Minibinder design against a Rhizobium DUF4440 domain-containing protein

The target was a DUF4440 domain-containing protein from Rhizobium.

Target sequence: MDVSQHELEEIRLLEQKLHLPEIRQSPAIVAELLAEGFVEFGSSGTVYDDRDELIAGLAAEKSEEAAPPIISRDYAFRPISPDAVLVTYRSIRQAGENGQERHTLRSSIWQRFDGRWQMIFHQGTLTTPQD

Starting minibinder: GLRRLSGAEASAEVRRLIPRLLRVATNKYPFNRFVDNVKDFFAIQGNEEGRELAGEVKERYPDSPAEFARALFELVPADVLARVFRAALAATGN

The predicted pose of the binder on its target:
Amino acid sequence: MDVSQHELEEIRLLEQKLHLPEIRQSPAIVAELLAEGFVEFGSSGTVYDDRDELIAGLAAEKSEEAAPPIISRDYAFRPISPDAVLVTYRSIRQAGENGQERHTLRSSIWQRFDGRWQMIFHQGTLTTPQD
Amino acid sequence: GLRRLSGAEASAEVRRLIPRLLRVATNKYPFNRFVDNVKDFFAIQGNEEGRELAGEVKERYPDSPAEFARALFELVPADVLARVFRAALAATGN
């Protein structure tokens, strides 16, 4: 009932791939990574429960400035079943020109469908920087 | 922070940012995500009144980014709003 270490590293890379602007703006790639029934709870409490609407929305986003890179760290992987993994981590993004940071605790559930890993759930929780 | 803007400079910056917001918030989903980021950045700045106001304005204009921006521009000091909108646009565009 084990997810291999190779598969856990694959899942980490897929999670980080979804942080990349060029990936988020590619509907075909995002559709490969998000399961049909994907649900996200946003850090402000909004529920995003329409995958196709999310994909279209990400493709409609246009970056006119270089965004600061997202930093992600403190990854933990908890296999729930042979075909499902809970991933948790902290993301850090600079919040403007003053160096203020946005810290978000994140959880994702990845599930294997026909040999492919897809995200079925994501939640962000706004938090304070670590003291 | 960075150099403080005068009232006129801050108002001009907000007016520059609104067209960028309208290009990002082209339909329901990107608009919702932009508003979520605005609320987060108000909270990060310790501005609970601004966070609540953004929520109230969103409820009043749930499908109109233009009316959302206009209402906040009338209700929030321009330098505060410019800072929040700039941060939210940077977060939404990625």

All structures and binding outcomes described here were predicted by computer, not measured.

Variant 1. The binder swaps Arg20Tyr, Tyr29Leu and Asp36Leu ranked far lower than the template (the best design so far, here the starting one). In the template, Arg20 of helix 1 formed a salt bridge with target Glu64. In helix 2, Tyr29 lay against target Tyr48, Glu53, Leu54 and Gly57, while Asp36 hydrogen-bonded to target Ser44, Thr46 and Tyr48. The variant could not be placed reliably on the target, plausibly because it gave up a charge pair, an aromatic contact and side-chain hydrogen bonds at once.

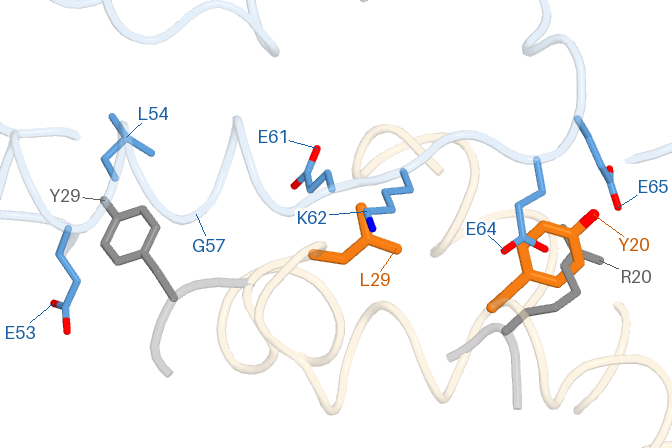
Tyr29Leu and Arg20Tyr overlaid on the template's pose near target Glu53, Leu54 and Glu64, with old side chains gray, new ones orange and target residues blue. Only one of the repeated predictions is pictured each time, with dashes for its possible hydrogen bonds; only those that persist from model to model count as bonds in the text.

Variant 2. Leu2Arg left the ranking about level, and the template was kept. Leu2, in the binder's N-terminal loop, only brushed target Glu97 and Asn98, whereas arginine made a salt bridge with Glu97. A charge pair on a loose terminus may gain little over contact with water.

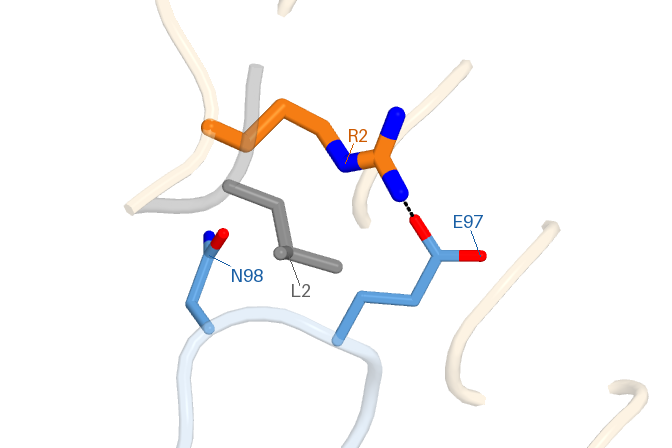
Leu2Arg beside target Glu97 and Asn98.

Variant 3. With Arg33Leu and Ala87Phe, the design was inferior by the score. Arg33 in helix 2 had paired with target Glu40 and rested against Tyr48, though it also sat near the like charge of target Arg24. Ala87 in helix 5 had grazed target Ala95. No dependable complex emerged. Losing the salt bridge may have outweighed any relief from repulsion, or the phenyl ring may have been too bulky.

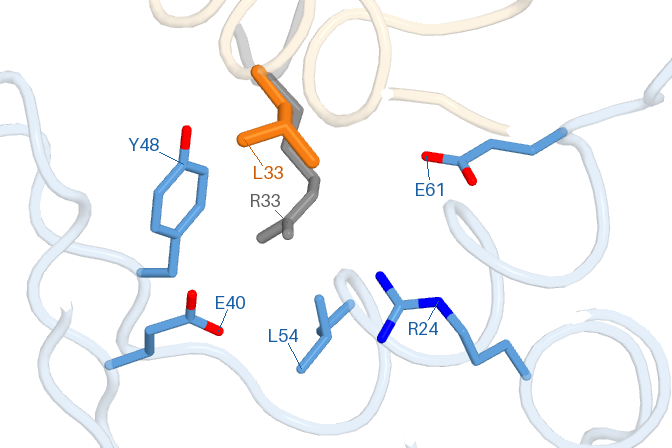
Arg33Leu overlaid on the template's pose, with target Arg24, Glu40 and Tyr48.

Variant 4. The predicted effect of Tyr29Phe, Ala87Tyr and Thr92Val was negative. The swaps removed the hydroxyl from the ring beside target Tyr48 and Glu53, put a large side chain near target Ala95, and made the helix 5 contact with target Glu61 nonpolar. The variant's position on the target was uncertain, so the contacts could not show which swap mattered.

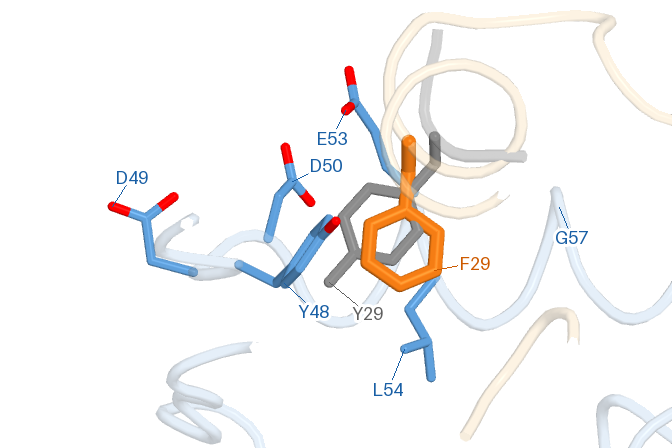
Tyr29Phe among target Tyr48, Glu53, Leu54 and Gly57.

Variant 5. Arg20Lys with Asp40Trp was far inferior by the score. Asp40 in helix 2 had hydrogen-bonded to target Ser43 and Ser44, formed a salt bridge with Arg102 and touched Leu126. No reliable binding arrangement was found for the variant. Lysine retained the charge that had paired with target Glu64, so the likelier cause was a large, neutral indole in a site suited to a small carboxylate.

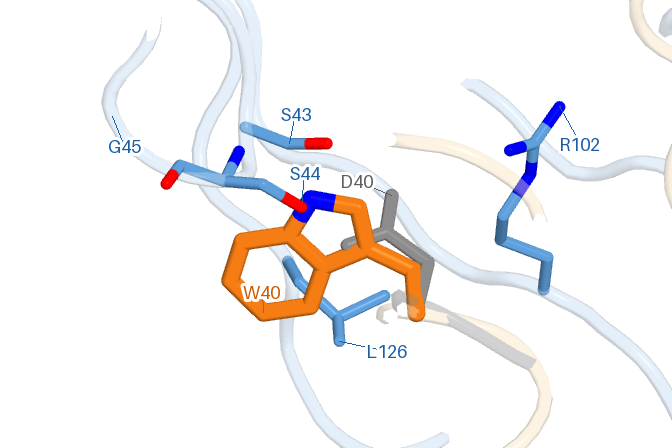
Asp40Trp overlaid on the template's pose, with target Ser43, Ser44, Arg102 and Leu126.

Variant 6. Combining Leu2Phe, Asp40Asn and Arg86Glu had a strongly negative predicted effect, and the model settled on no clear complex. Asparagine is about the size of aspartate but cannot form a salt bridge with target Arg102. Arg86 in helix 5 had lain against target Glu97, which a glutamate would be expected to repel. Either change in charge seemed a likelier cause than the swap at the lightly engaged binder Leu2.

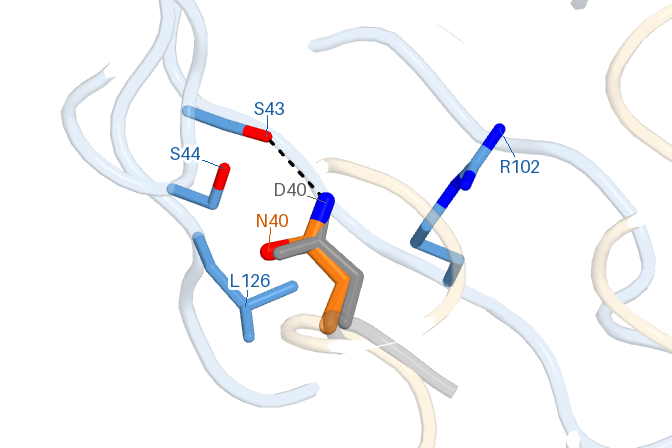
Asp40Asn with target Ser43, Ser44, Arg102 and Leu126.

Variant 7. Leu2Ala was about neutral by the score and was not kept. The faint contact with target Glu97 and Asn98 disappeared. Together with variant 2, this suggested that binder position 2 contributed little in this template.

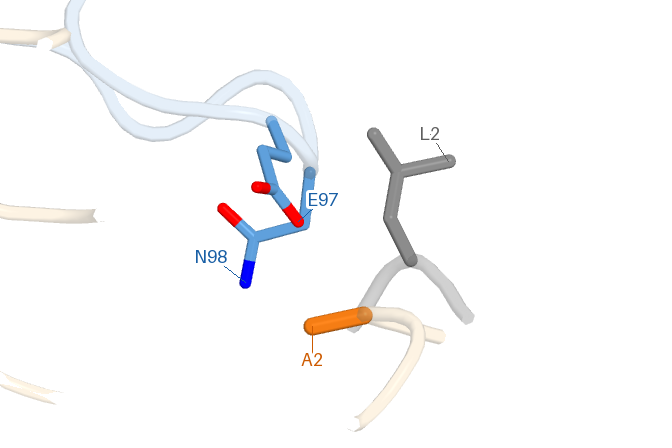
Leu2Ala near target Glu97 and Asn98, with the old binder overlaid on the new pose.

Variant 8. Ala91Leu ranked higher and became the template. From helix 5, alanine had scarcely reached target Arg93 and Arg102, while leucine nestled against target Pro68, Arg93 and Ala95. The gain probably came from covering this largely nonpolar surface, which includes the arginine's hydrocarbon stem. It came even though binder Phe41 lost contact with target Arg102.

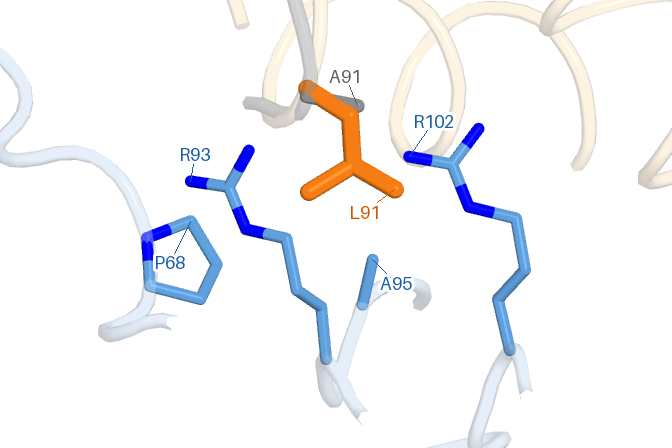
Ala91Leu with target Pro68, Arg93, Ala95 and Arg102.

Variant 9. Thr26Trp, Asp40Gln and Asn94Glu together ranked far lower. Thr26 in helix 1 had only skimmed target Ala60, and the terminal Asn94 had touched target Arg93 and made a backbone hydrogen bond to Arg24. Glutamine lengthened and neutralized the side chain that had engaged target Ser43, Ser44 and Arg102. With no trustworthy placement, the lost salt bridge was again a plausible but unproven cause.

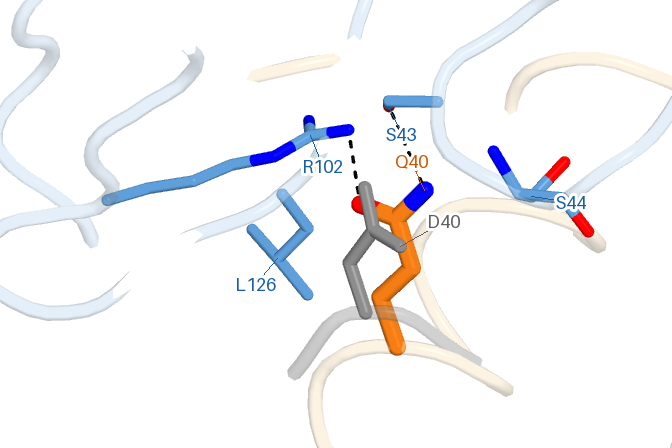
Asp40Gln beside target Ser43, Ser44, Arg102 and Leu126.

Variant 10. Pro30Leu plus Ala90Arg proved far superior by the score, and both swaps entered the template. Pro30 in helix 2 had contacted target Gly57, and leucine extended that contact to Ala60 and Glu61. Ala90 in helix 5 had hardly met the target, whereas arginine lay along target Glu65, Pro68 and Ala95 and formed a salt bridge with Glu65. Both longer side chains apparently reached underused surface, but their shares of the gain could not be separated.

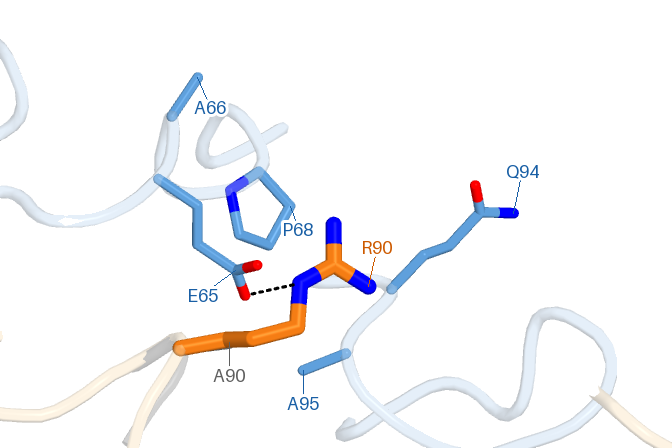
Ala90Arg with target Glu65, Pro68 and Ala95.

Variant 11. For Phe41Asn with Ala87Glu, the predicted effect was negative. Phe41 in helix 2 had leaned on target Ala95, which asparagine hardly reached. Glu87 touched target Ala95 and Gly96 but brought its charge close to Glu97. Binder Leu91 lost target Ala95 and binder Asn94 lost target Arg93, although binder Gly93 gained a backbone hydrogen bond with target Lys62. Poorer nonpolar cover and charge repulsion could both have contributed.

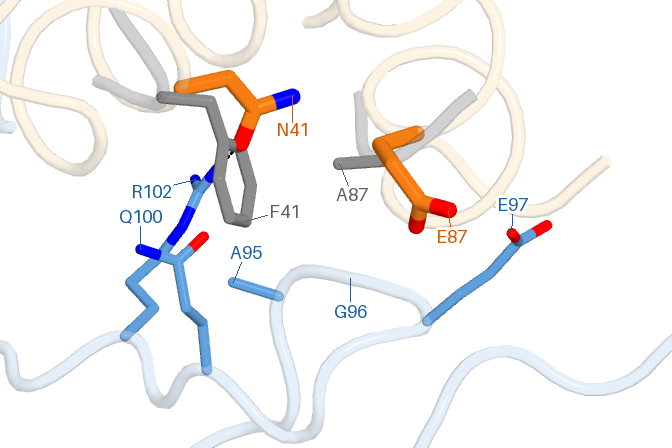
Ala87Glu and Phe41Asn near target Ala95, Gly96 and Glu97.

Variant 12. Leu2Arg, Val24Phe and Asp36Glu ranked higher, and all three were carried forward. Arg2 formed a salt bridge with target Glu97, and position 24 in helix 1 traded a faint contact with target Lys62 for one with Glu61. Glu36 kept the hydrogen bond to target Tyr48 and gave up those to Ser44 and Thr46, reaching Gly42 and the Ser43 backbone instead. Among other shifts, binder Arg23 moved from target Glu64 to Glu61, and binder Asn27 bonded to the backbone of target Glu53. Since Leu2Arg alone had been neutral earlier, the longer acid was a reasonable candidate for the gain, though it was never tested alone.

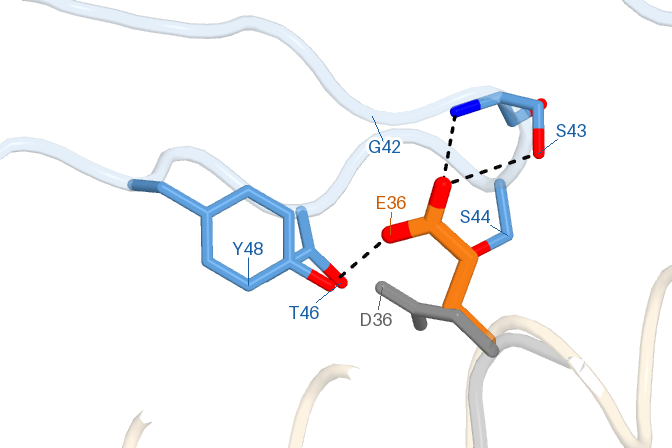
Asp36Glu with target Gly42, Ser43, Ser44, Thr46 and Tyr48.

Variant 13. Leu30Tyr and Asp40Ser gave a design far inferior by the score, with no well-defined place on the target. Leu30 had rested on target Gly57 and Glu61, where tyrosine may have been too large. Serine can hydrogen-bond, but it lacks the reach and charge with which Asp40 had held target Arg102.

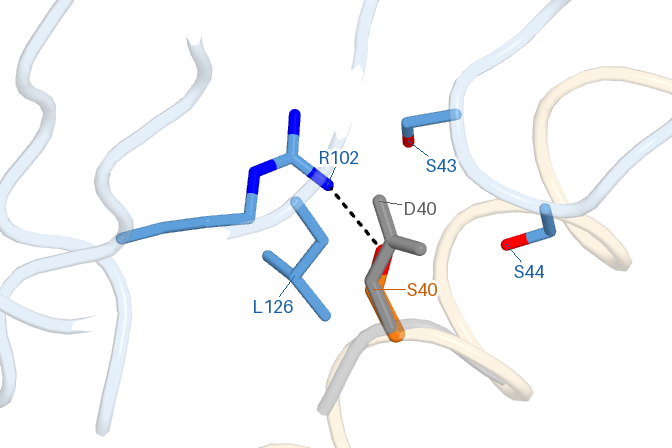
Asp40Ser near target Ser43, Ser44, Arg102 and Leu126.

Variant 14. Leu21Ile with Glu52Arg ranked about even with the template, which stayed in place. Neither position, in helices 1 and 3 respectively, made lasting contact with the target before or after, which probably explained the result. A new contact between binder Glu36 and target Ser43 made no evident difference.

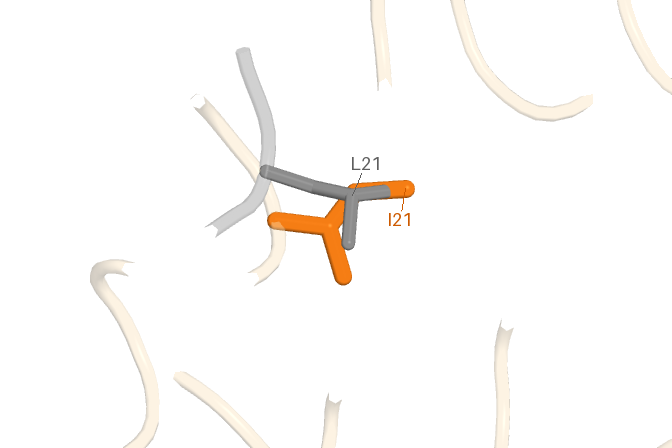
Leu21Ile, with no target residue near enough to be drawn.

Variant 15. Arg23Ala, Tyr29Ile and the reversion Glu36Asp had a negative predicted effect. Alanine removed the helix 1 salt bridge to target Glu61. Ile29 still met target Tyr48, Glu53 and Leu54 but touched Gly57 in place of Leu58, and Asp36 returned to bonding with target Ser44, Thr46 and Tyr48. Nearby contacts rearranged, with binder Leu30 losing target Gly57 and binder Lys28 gaining a salt bridge to target Glu53. The gains apparently fell short of the losses, and no single swap could be blamed.

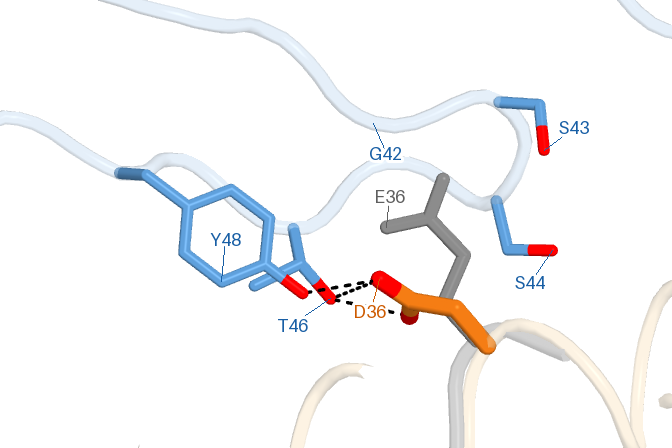
Glu36Asp with target Gly42, Ser43, Ser44, Thr46 and Tyr48.

Variant 16. The helix 2 swaps Lys39Leu, Phe41Gln and Ile44Leu ranked far lower. Lys39 had lain against target Ser44, Phe41 against target Ala95 and Arg102, and Ile44 against target Gln100, Arg102 and Leu126. Their replacements made only glancing contacts with target Ser44 or Ala95. The binder shifted, its Arg33 left target Glu40 for Glu61, and its Arg23 lost the salt bridge to Glu61. The nonpolar contacts around target Arg102 may therefore have helped hold the whole helix in position.

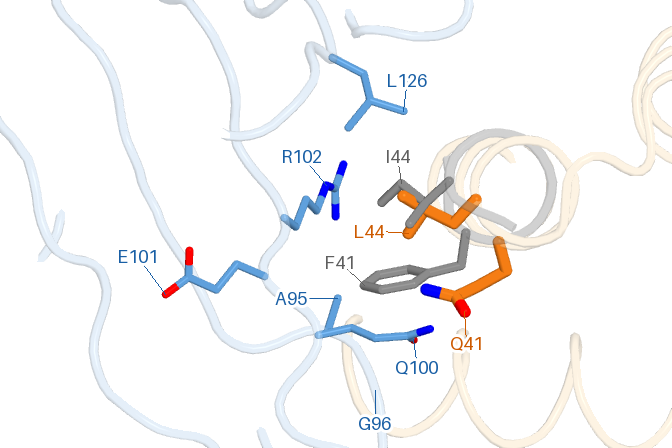
Ile44Leu and Phe41Gln near target Ala95, Gln100, Arg102 and Leu126.

The best design overall was variant 12, which carried Leu2Arg, Val24Phe, Pro30Leu, Asp36Glu, Ala90Arg and Ala91Leu. It ranked far higher than the starting design, and its interface was predicted with confidence.

Final minibinder: GRRRLSGAEASAEVRRLIPRLLRFATNKYLFNRFVENVKDFFAIQGNEEGRELAGEVKERYPDSPAEFARALFELVPADVLARVFRAALRLTGN

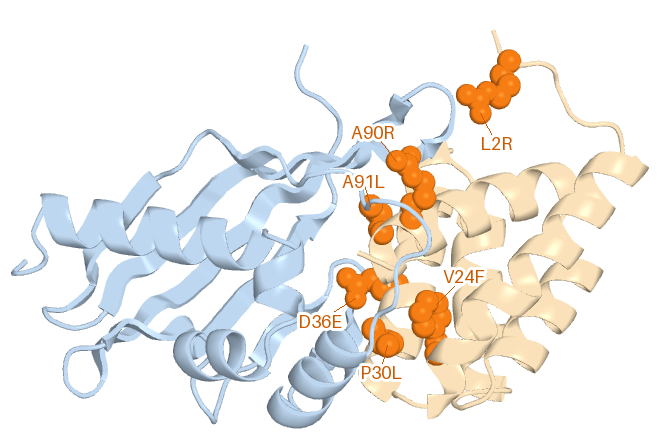
The whole final complex, with the target pale blue, the binder pale orange and side chains that differ from the start as orange spheres.

The predictions favored an interface carried by binder helix 2, with a polar center. There, Asp40 engaged target Ser43 and Arg102, Arg33 paired with target Glu40, and an acid at position 36, glutamate in the best design, bonded to target Tyr48. Larger side chains flanked this center: Tyr29 and Leu30 against the target surface from Tyr48 to Glu61, and Phe41 and Ile44 around target Ala95, Arg102 and Leu126.

On helix 5, the predictions favored leucine at position 91 against target Pro68, Arg93 and Ala95, the only gain traced to a single swap. Arg90 accompanied Leu30 in a large gain. Binder arginines at 20, 23 and 86 complemented target Glu61, Glu64, Glu65 and Glu97, while the swaps tried at positions 21 and 52, or at 2 alone, mattered little.

The clearest thing to avoid was replacing binder Asp40, as every such variant ranked far lower. The predictions also disfavored variants that replaced Tyr29, made position 41 polar, put leucine at 33 or 36, or placed an aromatic or acidic residue at 87. All of these came with other swaps, so each warning is an inference from combined changes.